# Reshaping a minibinder against a Rothia DivIVA domain repeat protein

The target is a DivIVA domain repeat protein from Rothia, possibly just one domain of it.

Target sequence: MASTTHGGGFARAGETEPGYKRSEVDRLFTRLAEDYEKLSGAAELPEDLYTSRRIRQVVFREEPGGYQLDVVDRALEKIEERFAKLERSRYIEAYGLDNWERSLVETGELLAGRLERPAGERFRRPSKRRHMGYFVGDVDAICDRVYAQLNSEEPLDPSVVRHAKFRPASGTVSYEESQVDAFLDRCIELLQDLL

The starting binder is an 80-residue minibinder: MDEEINLVEPGDEYETEVTAPDPDGNERTYDVTLTQISEDYVILKTELPDGSKLRMIIASGFTEEELEEIVEELVREAAQ

Computed backbone of the complex, before any changes:
Amino acid sequence: MASTTHGGGFARAGETEPGYKRSEVDRLFTRLAEDYEKLSGAAELPEDLYTSRRIRQVVFREEPGGYQLDVVDRALEKIEERFAKLERSRYIEAYGLDNWERSLVETGELLAGRLERPAGERFRRPSKRRHMGYFVGDVDAICDRVYAQLNSEEPLDPSVVRHAKFRPASGTVSYEESQVDAFLDRCIELLQDLL
Amino acid sequence: MDEEINLVEPGDEYETEVTAPDPDGNERTYDVTLTQISEDYVILKTELPDGSKLRMIIASGFTEEELEEIVEELVREAAQ
């Protein structure tokens, strides 16, 4: 249950179990409340505003007895989705619905180019042989799901990408993590914008 | 009277007064505004005893009594 506790809003992990560092989570959620109000208003936005994309990139340190990982992760997912919708509304107000729709089509065509590559050939290998990357089979399976969603063969569901787990791998059976992460982040954005 | 505060749509607001101890133990009344931002999350807004603003995203689904406890804790945390 993702419920508020009296200890700062999120359920805690056990006293000896790792959770997210409470001070970092609390600071972020204070800042996100402030930025939400700016984003939902009409005023010019500061350059340092949290965006839905920046929210997806947040990383917290861990501490014994911190906030339960899954509770905070779920909260950030929901808040990020709301930020994305506000960002869309501001874009449509500024540039019009036709431009919004065209931008989605253009993004979809760009992403499809990589998604249509053969399995095992969608991303580059890690630049150093000893560096771990993601197992190609797991990444390719998620890419196939994204492609199916973009082609209306599955319902739109960004959570398939958000919650994907990739086994570590090295050498010829691996993809470079940074390239995969950047691409899949764009996929999340597009799928979310299409909802 | 332990009904949950129920905001439905993003942007819905609920305003109330909450009485809770400040960090020095003195009872204080806080004007609290809750703004729904998603199905399960609200922004809590209030003014701290020193006049500064407190804003924080918290999970929804609490009663008025639970809100009193939440405000007490948030005010205590803010005073550190």
């Amino acid at each position: 249950m993702a419920s508020t506790t009296h200890g700062g809003g999120f359920a805690r992990a056990g006293e000896t179990e790792p959770g997210y560092k409470r001070s970092e989570v609390d600071r972020l959620f204070t800042r996100l409340a402030e930025d939400y109000e700016k984003l939902s208003g009409a005023a010019e936005l500061p350059e340092d505003l949290y965006t839905s994309r920046r929210i997806r990139q947040v990383v917290f340190r861990e501490e014994p007895g911190g906030y339960q990982l899954d509770v905070v992760d779920r909260a950030l997912e929901k808040i990020e989705e709301r930020f994305a919708k506000l960002e869309r509304s501001r874009y449509i107000e500024a540039y019009g619905l036709d431009n919004w729709e065209r931008s989605l089509v253009e993004t979809g065509e760009l992403l499809a180019g990589r998604l249509e590559r053969p399995a095992g050939e969608r991303f580059r290998r890690p630049s150093k042989r000893r560096h771990m990357g993601y197992f190609v089979g797991d990444v390719d399976a998620i890419c196939d799901r994204v492609y199916a969603q973009l082609n209306s063969e599955e319902p739109l569901d960004p959570s398939v990408v958000r919650h994907a787990k990739f086994r570590p791998a090295s050498g010829t059976v691996s993809y470079e993590e940074s390239q995969v992460d950047a691409f899949l982040d764009r996929c999340i954005e597009l799928l979310q914008d299409l909802l | 009277m332990d009904e949950e505060i129920n905001l439905v749509e993003p942007g819905d607001e609920y305003e109330t007064e909450v009485t809770a101890p400040d960090p020095d133990g003195n009872e204080r009344t806080y004007d609290v505004t809750l703004t729904q931002i998603s199905e399960d999350y609200v922004i809590l807004k209030t003014e701290l005893p020193d006049g500064s603003k407190l804003r924080m995203i918290i999970a929804s689904g609490f009663t008025e009594e639970e809100l009193e406890e939440i405000v007490e804790e948030l005010v205590r945390e803010a005073a550190q």

The target's site is largely helical, with nonpolar residues such as Phe29, Leu32, Ala33 and Ile79 among charged ones such as Asp26, Glu37, Lys78 and Arg82. It also includes a glycine-rich loop from Thr4 to Gly9.

All structures and outcomes here come from computation, not measurement. Each variant is built on the running best, initially the starting binder, and every mutation is in the binder.

## 1. Ile57→Ser

Ile57→Ser greatly reduces predicted target engagement. In the starting binder, Ile57 on strand 4 rests against target Phe29, Leu32, Ala33 and Ile79, and its backbone hydrogen-bonds to that of Phe29. With serine, no reliable binding arrangement emerges. A small, polar side chain probably cannot fill this hydrophobic patch.

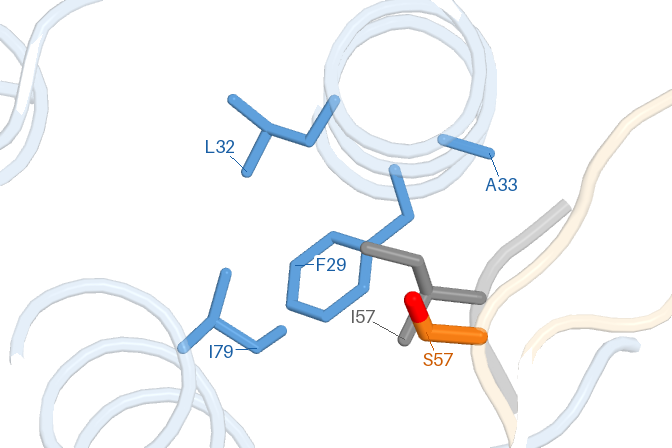
Ile57→Ser overlaid on the earlier pose, with the old side chain gray, the new one orange, and target Phe29, Leu32, Ala33 and Ile79 blue. These views use one predicted model apiece and draw its polar contacts as dashes; the text counts only contacts that most of the models share.

## 2. Met56→Phe, Ile58→Val, Glu69→Tyr

The Met56→Phe, Ile58→Val, Glu69→Tyr variant is predicted to bind far worse. On strand 4, Met56 originally lies against target Asp26 and Phe29, while Ile58 has no consistent contact. Glu69, on the binder's helix, hydrogen-bonds to target His6. The variant cannot be placed confidently, and this comparison alone cannot apportion the blame.

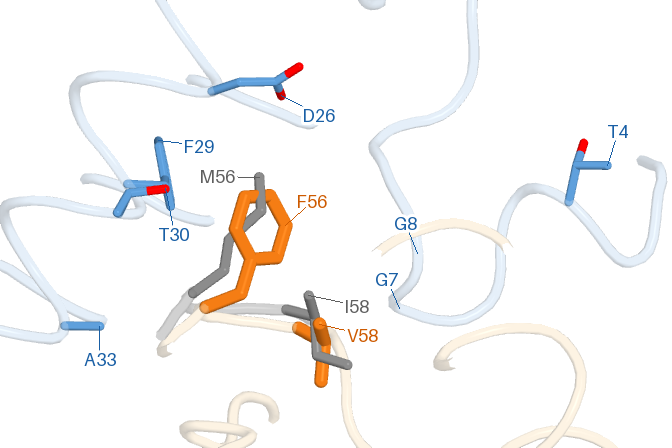
Met56→Phe and Ile58→Val, with target Gly8, Asp26, Phe29 and Thr30.

## 3. Met56→Phe

Carrying Met56→Phe alone, the modelled complex appears far less stable than the running best. The binder again finds no convincing position, so this mutation suffices to disrupt the interface. Methionine is slender and flexible, whereas a rigid ring may not fit beside target Asp26 and Phe29.

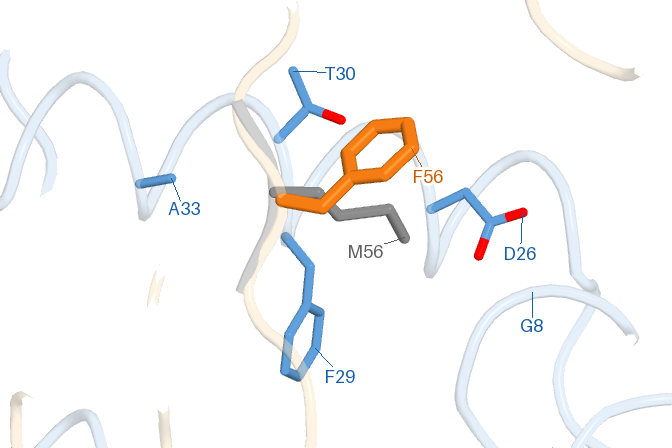
Met56→Phe overlaid on the earlier pose, with target Asp26, Phe29 and Thr30.

## 4. Met56→Gln, Ala59→Gly, Ala79→Ser

Together, Met56→Gln, Ala59→Gly and Ala79→Ser reduce predicted engagement. Beforehand, Ala59 on strand 4 only grazes target Thr4, and Ala79 on the binder's helix has no lasting contact. The variant's placement is uncertain. Glutamine puts a polar amide where methionine met target Phe29, and glycine may loosen the strand, but these effects cannot be separated.

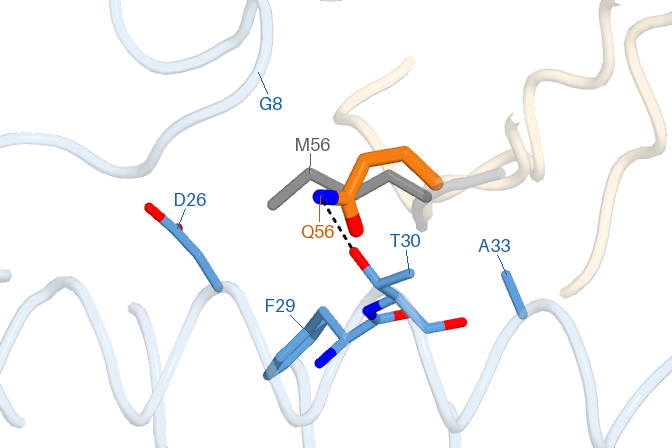
Met56→Gln, with target Asp26, Phe29 and Thr30.

## 5. Ile57→Ala

The Ile57→Ala variant is expected to bind far worse, and it has no dependable docking position. Alanine is nonpolar, yet it fares as serine does. The patch around target Phe29, Leu32, Ala33 and Ile79 therefore seems to need isoleucine's bulk, and its branched shape may also support the strand.

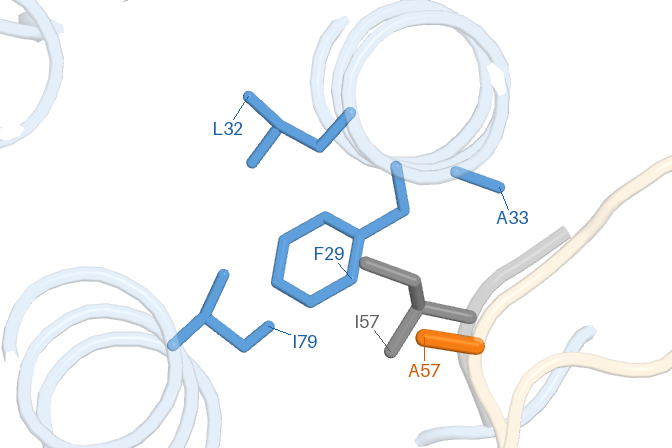
Ile57→Ala overlaid on the earlier pose, with target Phe29, Leu32, Ala33 and Ile79.

## 6. Pro10→Met, Glu66→Arg, Glu73→Lys

With Pro10→Met, Glu66→Arg and Glu73→Lys, the computed complex appears less stable. Originally, Pro10 in a binder loop meets target Arg82. On the helix, Glu66 brushes target His6, and Glu73 lies against target His6 and Gly7. The variant reverses two charges and frees a constrained loop, but its position is too uncertain to show which matters. The starting binder remains the running best.

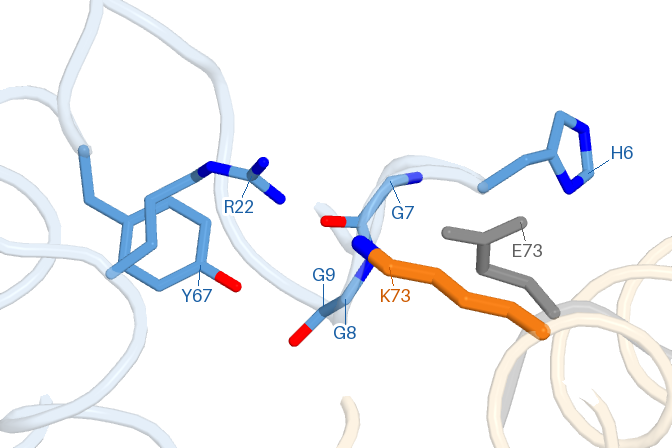
Glu73→Lys overlaid on the earlier pose, with target His6, Gly7 and Arg22.

## 7. Ser38→Thr

Ser38→Thr improves predicted engagement. On strand 2, serine only grazes target Lys78, whereas threonine settles against target Arg82. Binder Ile58 also gains contact with target Gly8. Threonine keeps the hydroxyl, adds a methyl group and generally suits strands, so it may both steady the backbone and extend packing. This variant becomes the running best.

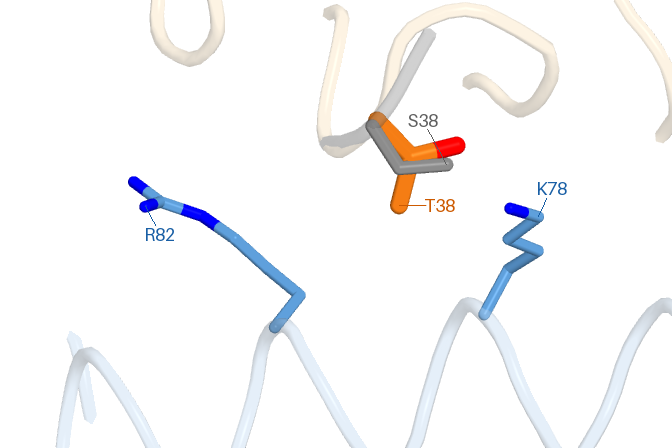
Ser38→Thr, with target Lys78 and Arg82.

## 8. Lys45→Tyr, Met56→Lys, Ile70→Asn

The Lys45→Tyr, Met56→Lys, Ile70→Asn variant is predicted to bind worse. Tyrosine on strand 3 loses lysine's salt bridge to target Glu37. Lys56 gives up methionine's packing and merely skims target Gly8 and Ala33. On the helix, Asn70 keeps isoleucine's contact with target Gly8 and adds a hydrogen bond to the Gly7 backbone. Binder Ala59 and Glu66 also gain contacts with that loop, apparently too little to offset the losses.

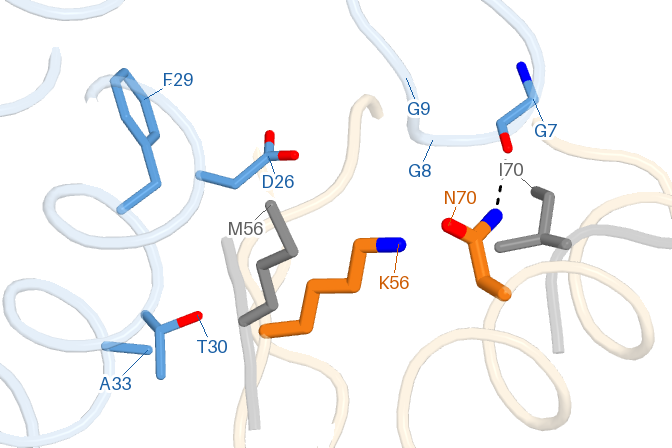
Met56→Lys and Ile70→Asn, with target Gly7, Gly8, Phe29 and Ala33.

## 9. Arg55→Ser

Carrying Arg55→Ser, the modelled complex appears more stable. Arginine on strand 4 lies against target Glu34 and forms a salt bridge with Glu37, while serine only brushes target Thr30 and Ala33. These contacts do not explain the gain, though a smaller side chain may relieve crowding. Ser55 joins Thr38 in the running best.

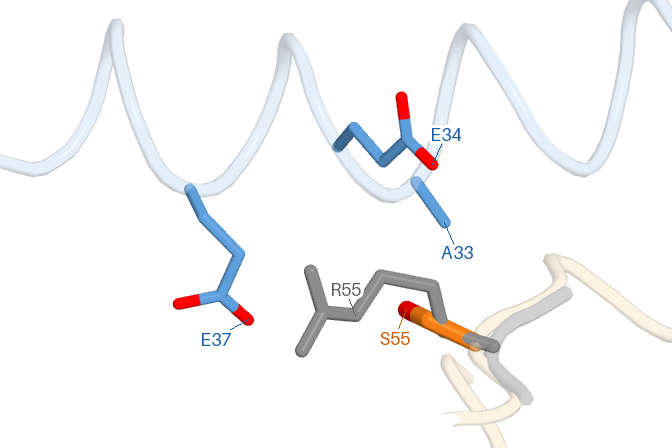
Arg55→Ser, with target Ala33, Glu34 and Glu37.

## 10. Phe62→Pro, Glu73→Asp, Glu77→Leu

Combining Phe62→Pro, Glu73→Asp and Glu77→Leu improves predicted engagement. Loop position 62 has no persistent target contact before or after. On the helix, Glu73 grazes target Thr5, whereas Asp73 hydrogen-bonds to the backbone of target Gly8.

Glu77 forms a salt bridge with target Arg22 but sits near the like-charged Asp26. Leucine gives up the bridge and rests against Asp26. Relief of repulsion is a plausible benefit, although no mutation is isolated here. All three are carried forward.

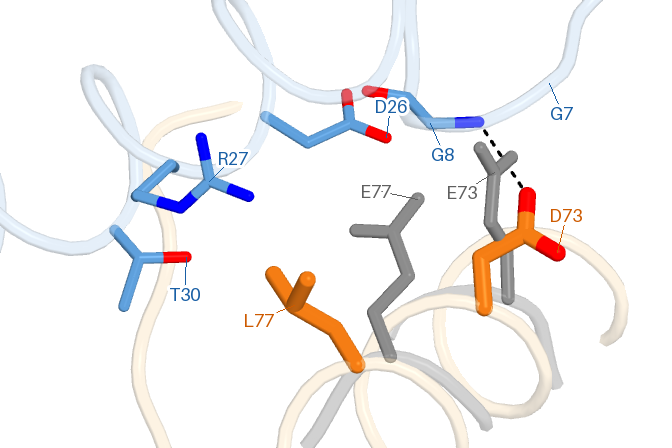
Glu73→Asp and Glu77→Leu, with the old binder overlaid on the new pose beside target Gly8, Asp26 and Arg27.

## 11. Met56→Leu, Ile70→Val

The Met56→Leu, Ile70→Val variant is expected to bind far worse. Leu56 retains methionine's contacts with target Gly8, Phe29 and Thr30 but loses Asp26. Val70 scarcely reaches target Gly8 and Gly9, where isoleucine sits snugly. Binder Ile37 gains contact with target Ile79, and Ser55 gains a backbone hydrogen bond with target Thr30, without compensating. Both mutations preserve hydrophobicity, suggesting that reach and shape matter at one or both positions.

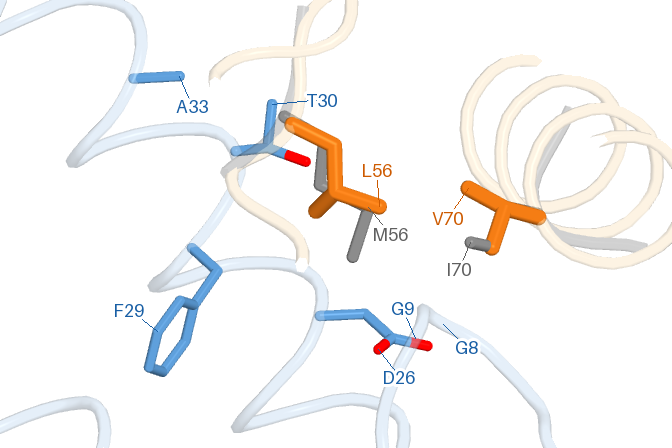
Met56→Leu and Ile70→Val, with target Gly8, Gly9, Asp26 and Phe29.

## 12. Glu64→Arg, Asp73→Asn

With Glu64→Arg and Asp73→Asn, the computed complex appears more stable. Helix position 64 makes no regular target contact in either form. Asn73 loses aspartate's hydrogen bond and only skims target Gly7 and Gly8, while binder Pro10 leaves target Arg82. The contacts do not account for the improvement, but making this acidic binder less negative may help. Both mutations are kept.

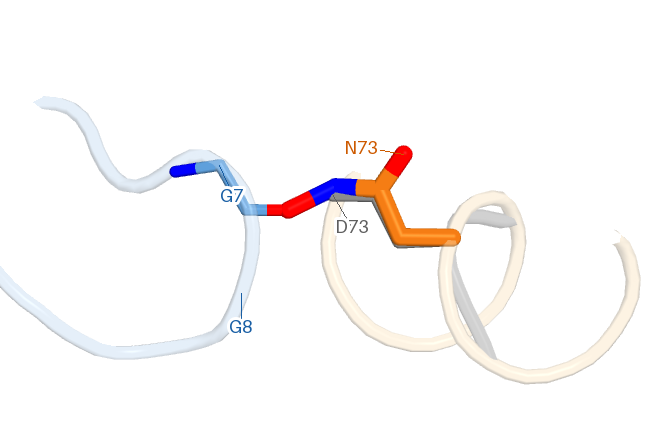
Asp73→Asn, with target Gly7 and Gly8.

## 13. Ile70→Ala, Leu74→Tyr

Ile70→Ala with Leu74→Tyr sharply reduces predicted engagement. On the helix, Ile70 rests on target Gly9, whereas alanine just brushes Gly7. Tyr74 loses leucine's faint contact with target Thr30. The binder shifts, gaining a salt bridge from its Asp40 to target Lys78 but losing the backbone hydrogen bond between Ile57 and target Phe29. Changes in the helix thus seem able to unseat strand 4.

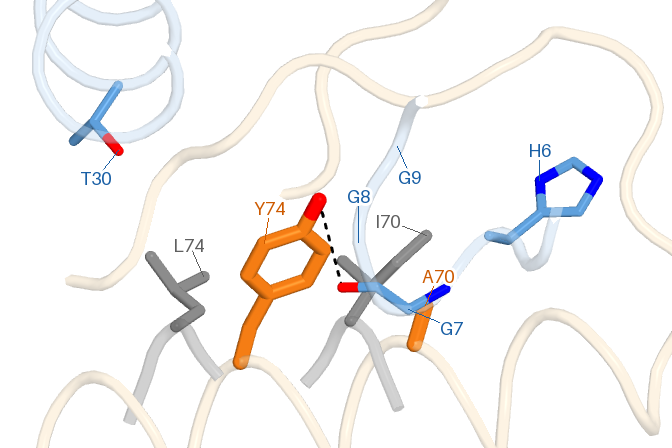
Ile70→Ala and Leu74→Tyr, with target Gly7, Gly9 and Thr30.

## 14. Leu77→Pro

The Leu77→Pro variant is predicted to bind worse. Leucine lies against target Asp26 and Arg27, and proline holds neither contact, although binder Pro10 returns to target Arg82. Proline lacks a backbone amide hydrogen, so it probably disturbs the helix end as well as removing packing.

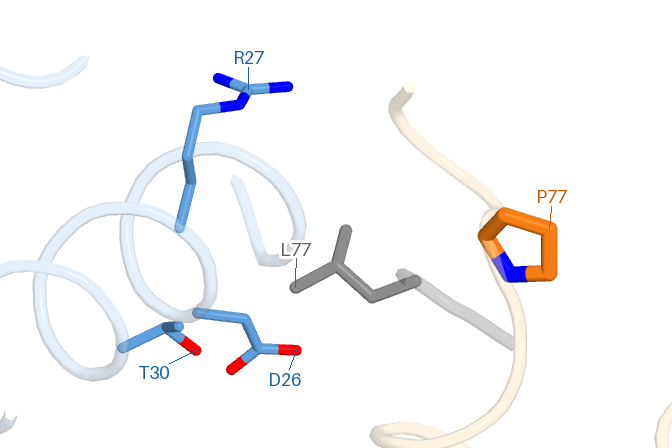
Leu77→Pro, with target Asp26, Arg27 and Thr30.

## 15. Asp40→Asn, Met56→Gln

Carrying Asp40→Asn and Met56→Gln, the modelled complex appears less stable. Loop position 40 has no sustained target contact either way. Gln56 still meets target Phe29, now packs against Thr30, and hydrogen-bonds to both Thr30 and the Asp26 backbone. Binder Tyr41 also gains contact with target Ile79. The new hydrogen bonds may not repay the cost of stripping water from an amide, though Asn40 could also contribute.

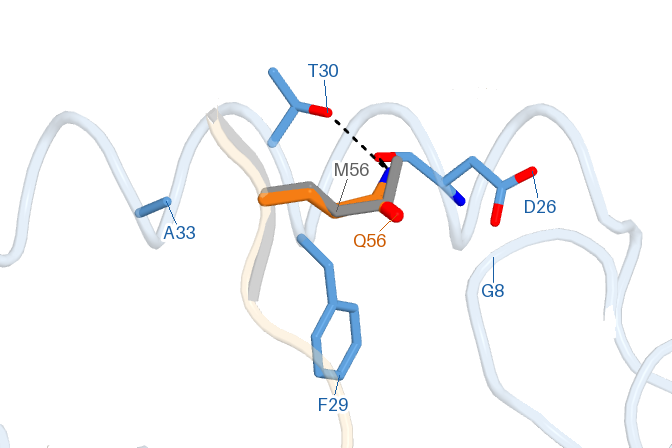
Met56→Gln, with target Asp26, Phe29 and Thr30.

## The best design and what the target wants

The overall best is variant 12: MDEEINLVEPGDEYETEVTAPDPDGNERTYDVTLTQITEDYVILKTELPDGSKLSMIIASGPTREELEEIVENLVRLAAQ

It carries Ser38→Thr, Arg55→Ser, Phe62→Pro, Glu64→Arg, Glu73→Asn and Glu77→Leu. It is predicted to bind far better than the starting binder, with a confidently modelled interface.

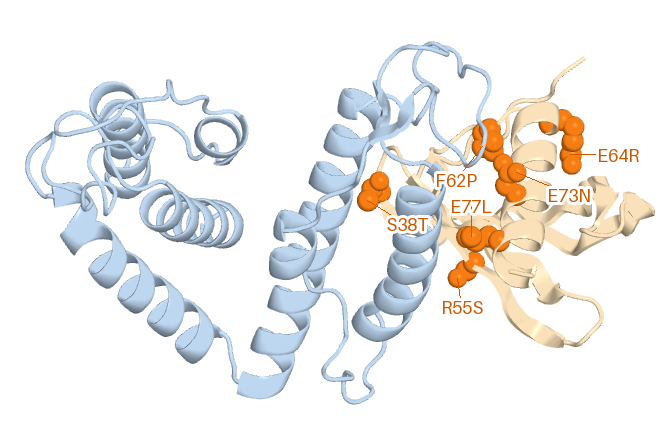
The final complex, with the target pale blue, the binder pale orange and side chains that differ from the start as orange spheres.

The predictions favor a hydrophobic center on strand 4: bulky Ile57 against target Phe29, Leu32, Ala33 and Ile79, with its backbone hydrogen bond intact, and flexible Met56 against Asp26 and Phe29. Next door, they prefer small Ser55 to arginine, and on strand 2 they prefer threonine at 38, against target Arg82.

The best design also keeps Ile37 and Ile43 on target Tyr36, Tyr41 on target Ala75 and Lys78, and Lys45 paired with target Glu37, though none is tested alone. Along the binder's helix, the favored designs place nonpolar Leu77 against target Asp26 and Arg27, and Ile70 against the glycine-rich loop.

The predictions argue against small residues at 57, phenylalanine at 56 and proline at 77. Every other replacement of Met56 or Ile70 also fares worse, although always alongside other mutations. Extra hydrogen bonds and salt bridges do not rescue those variants, so preserving well-fitted nonpolar packing appears to come first.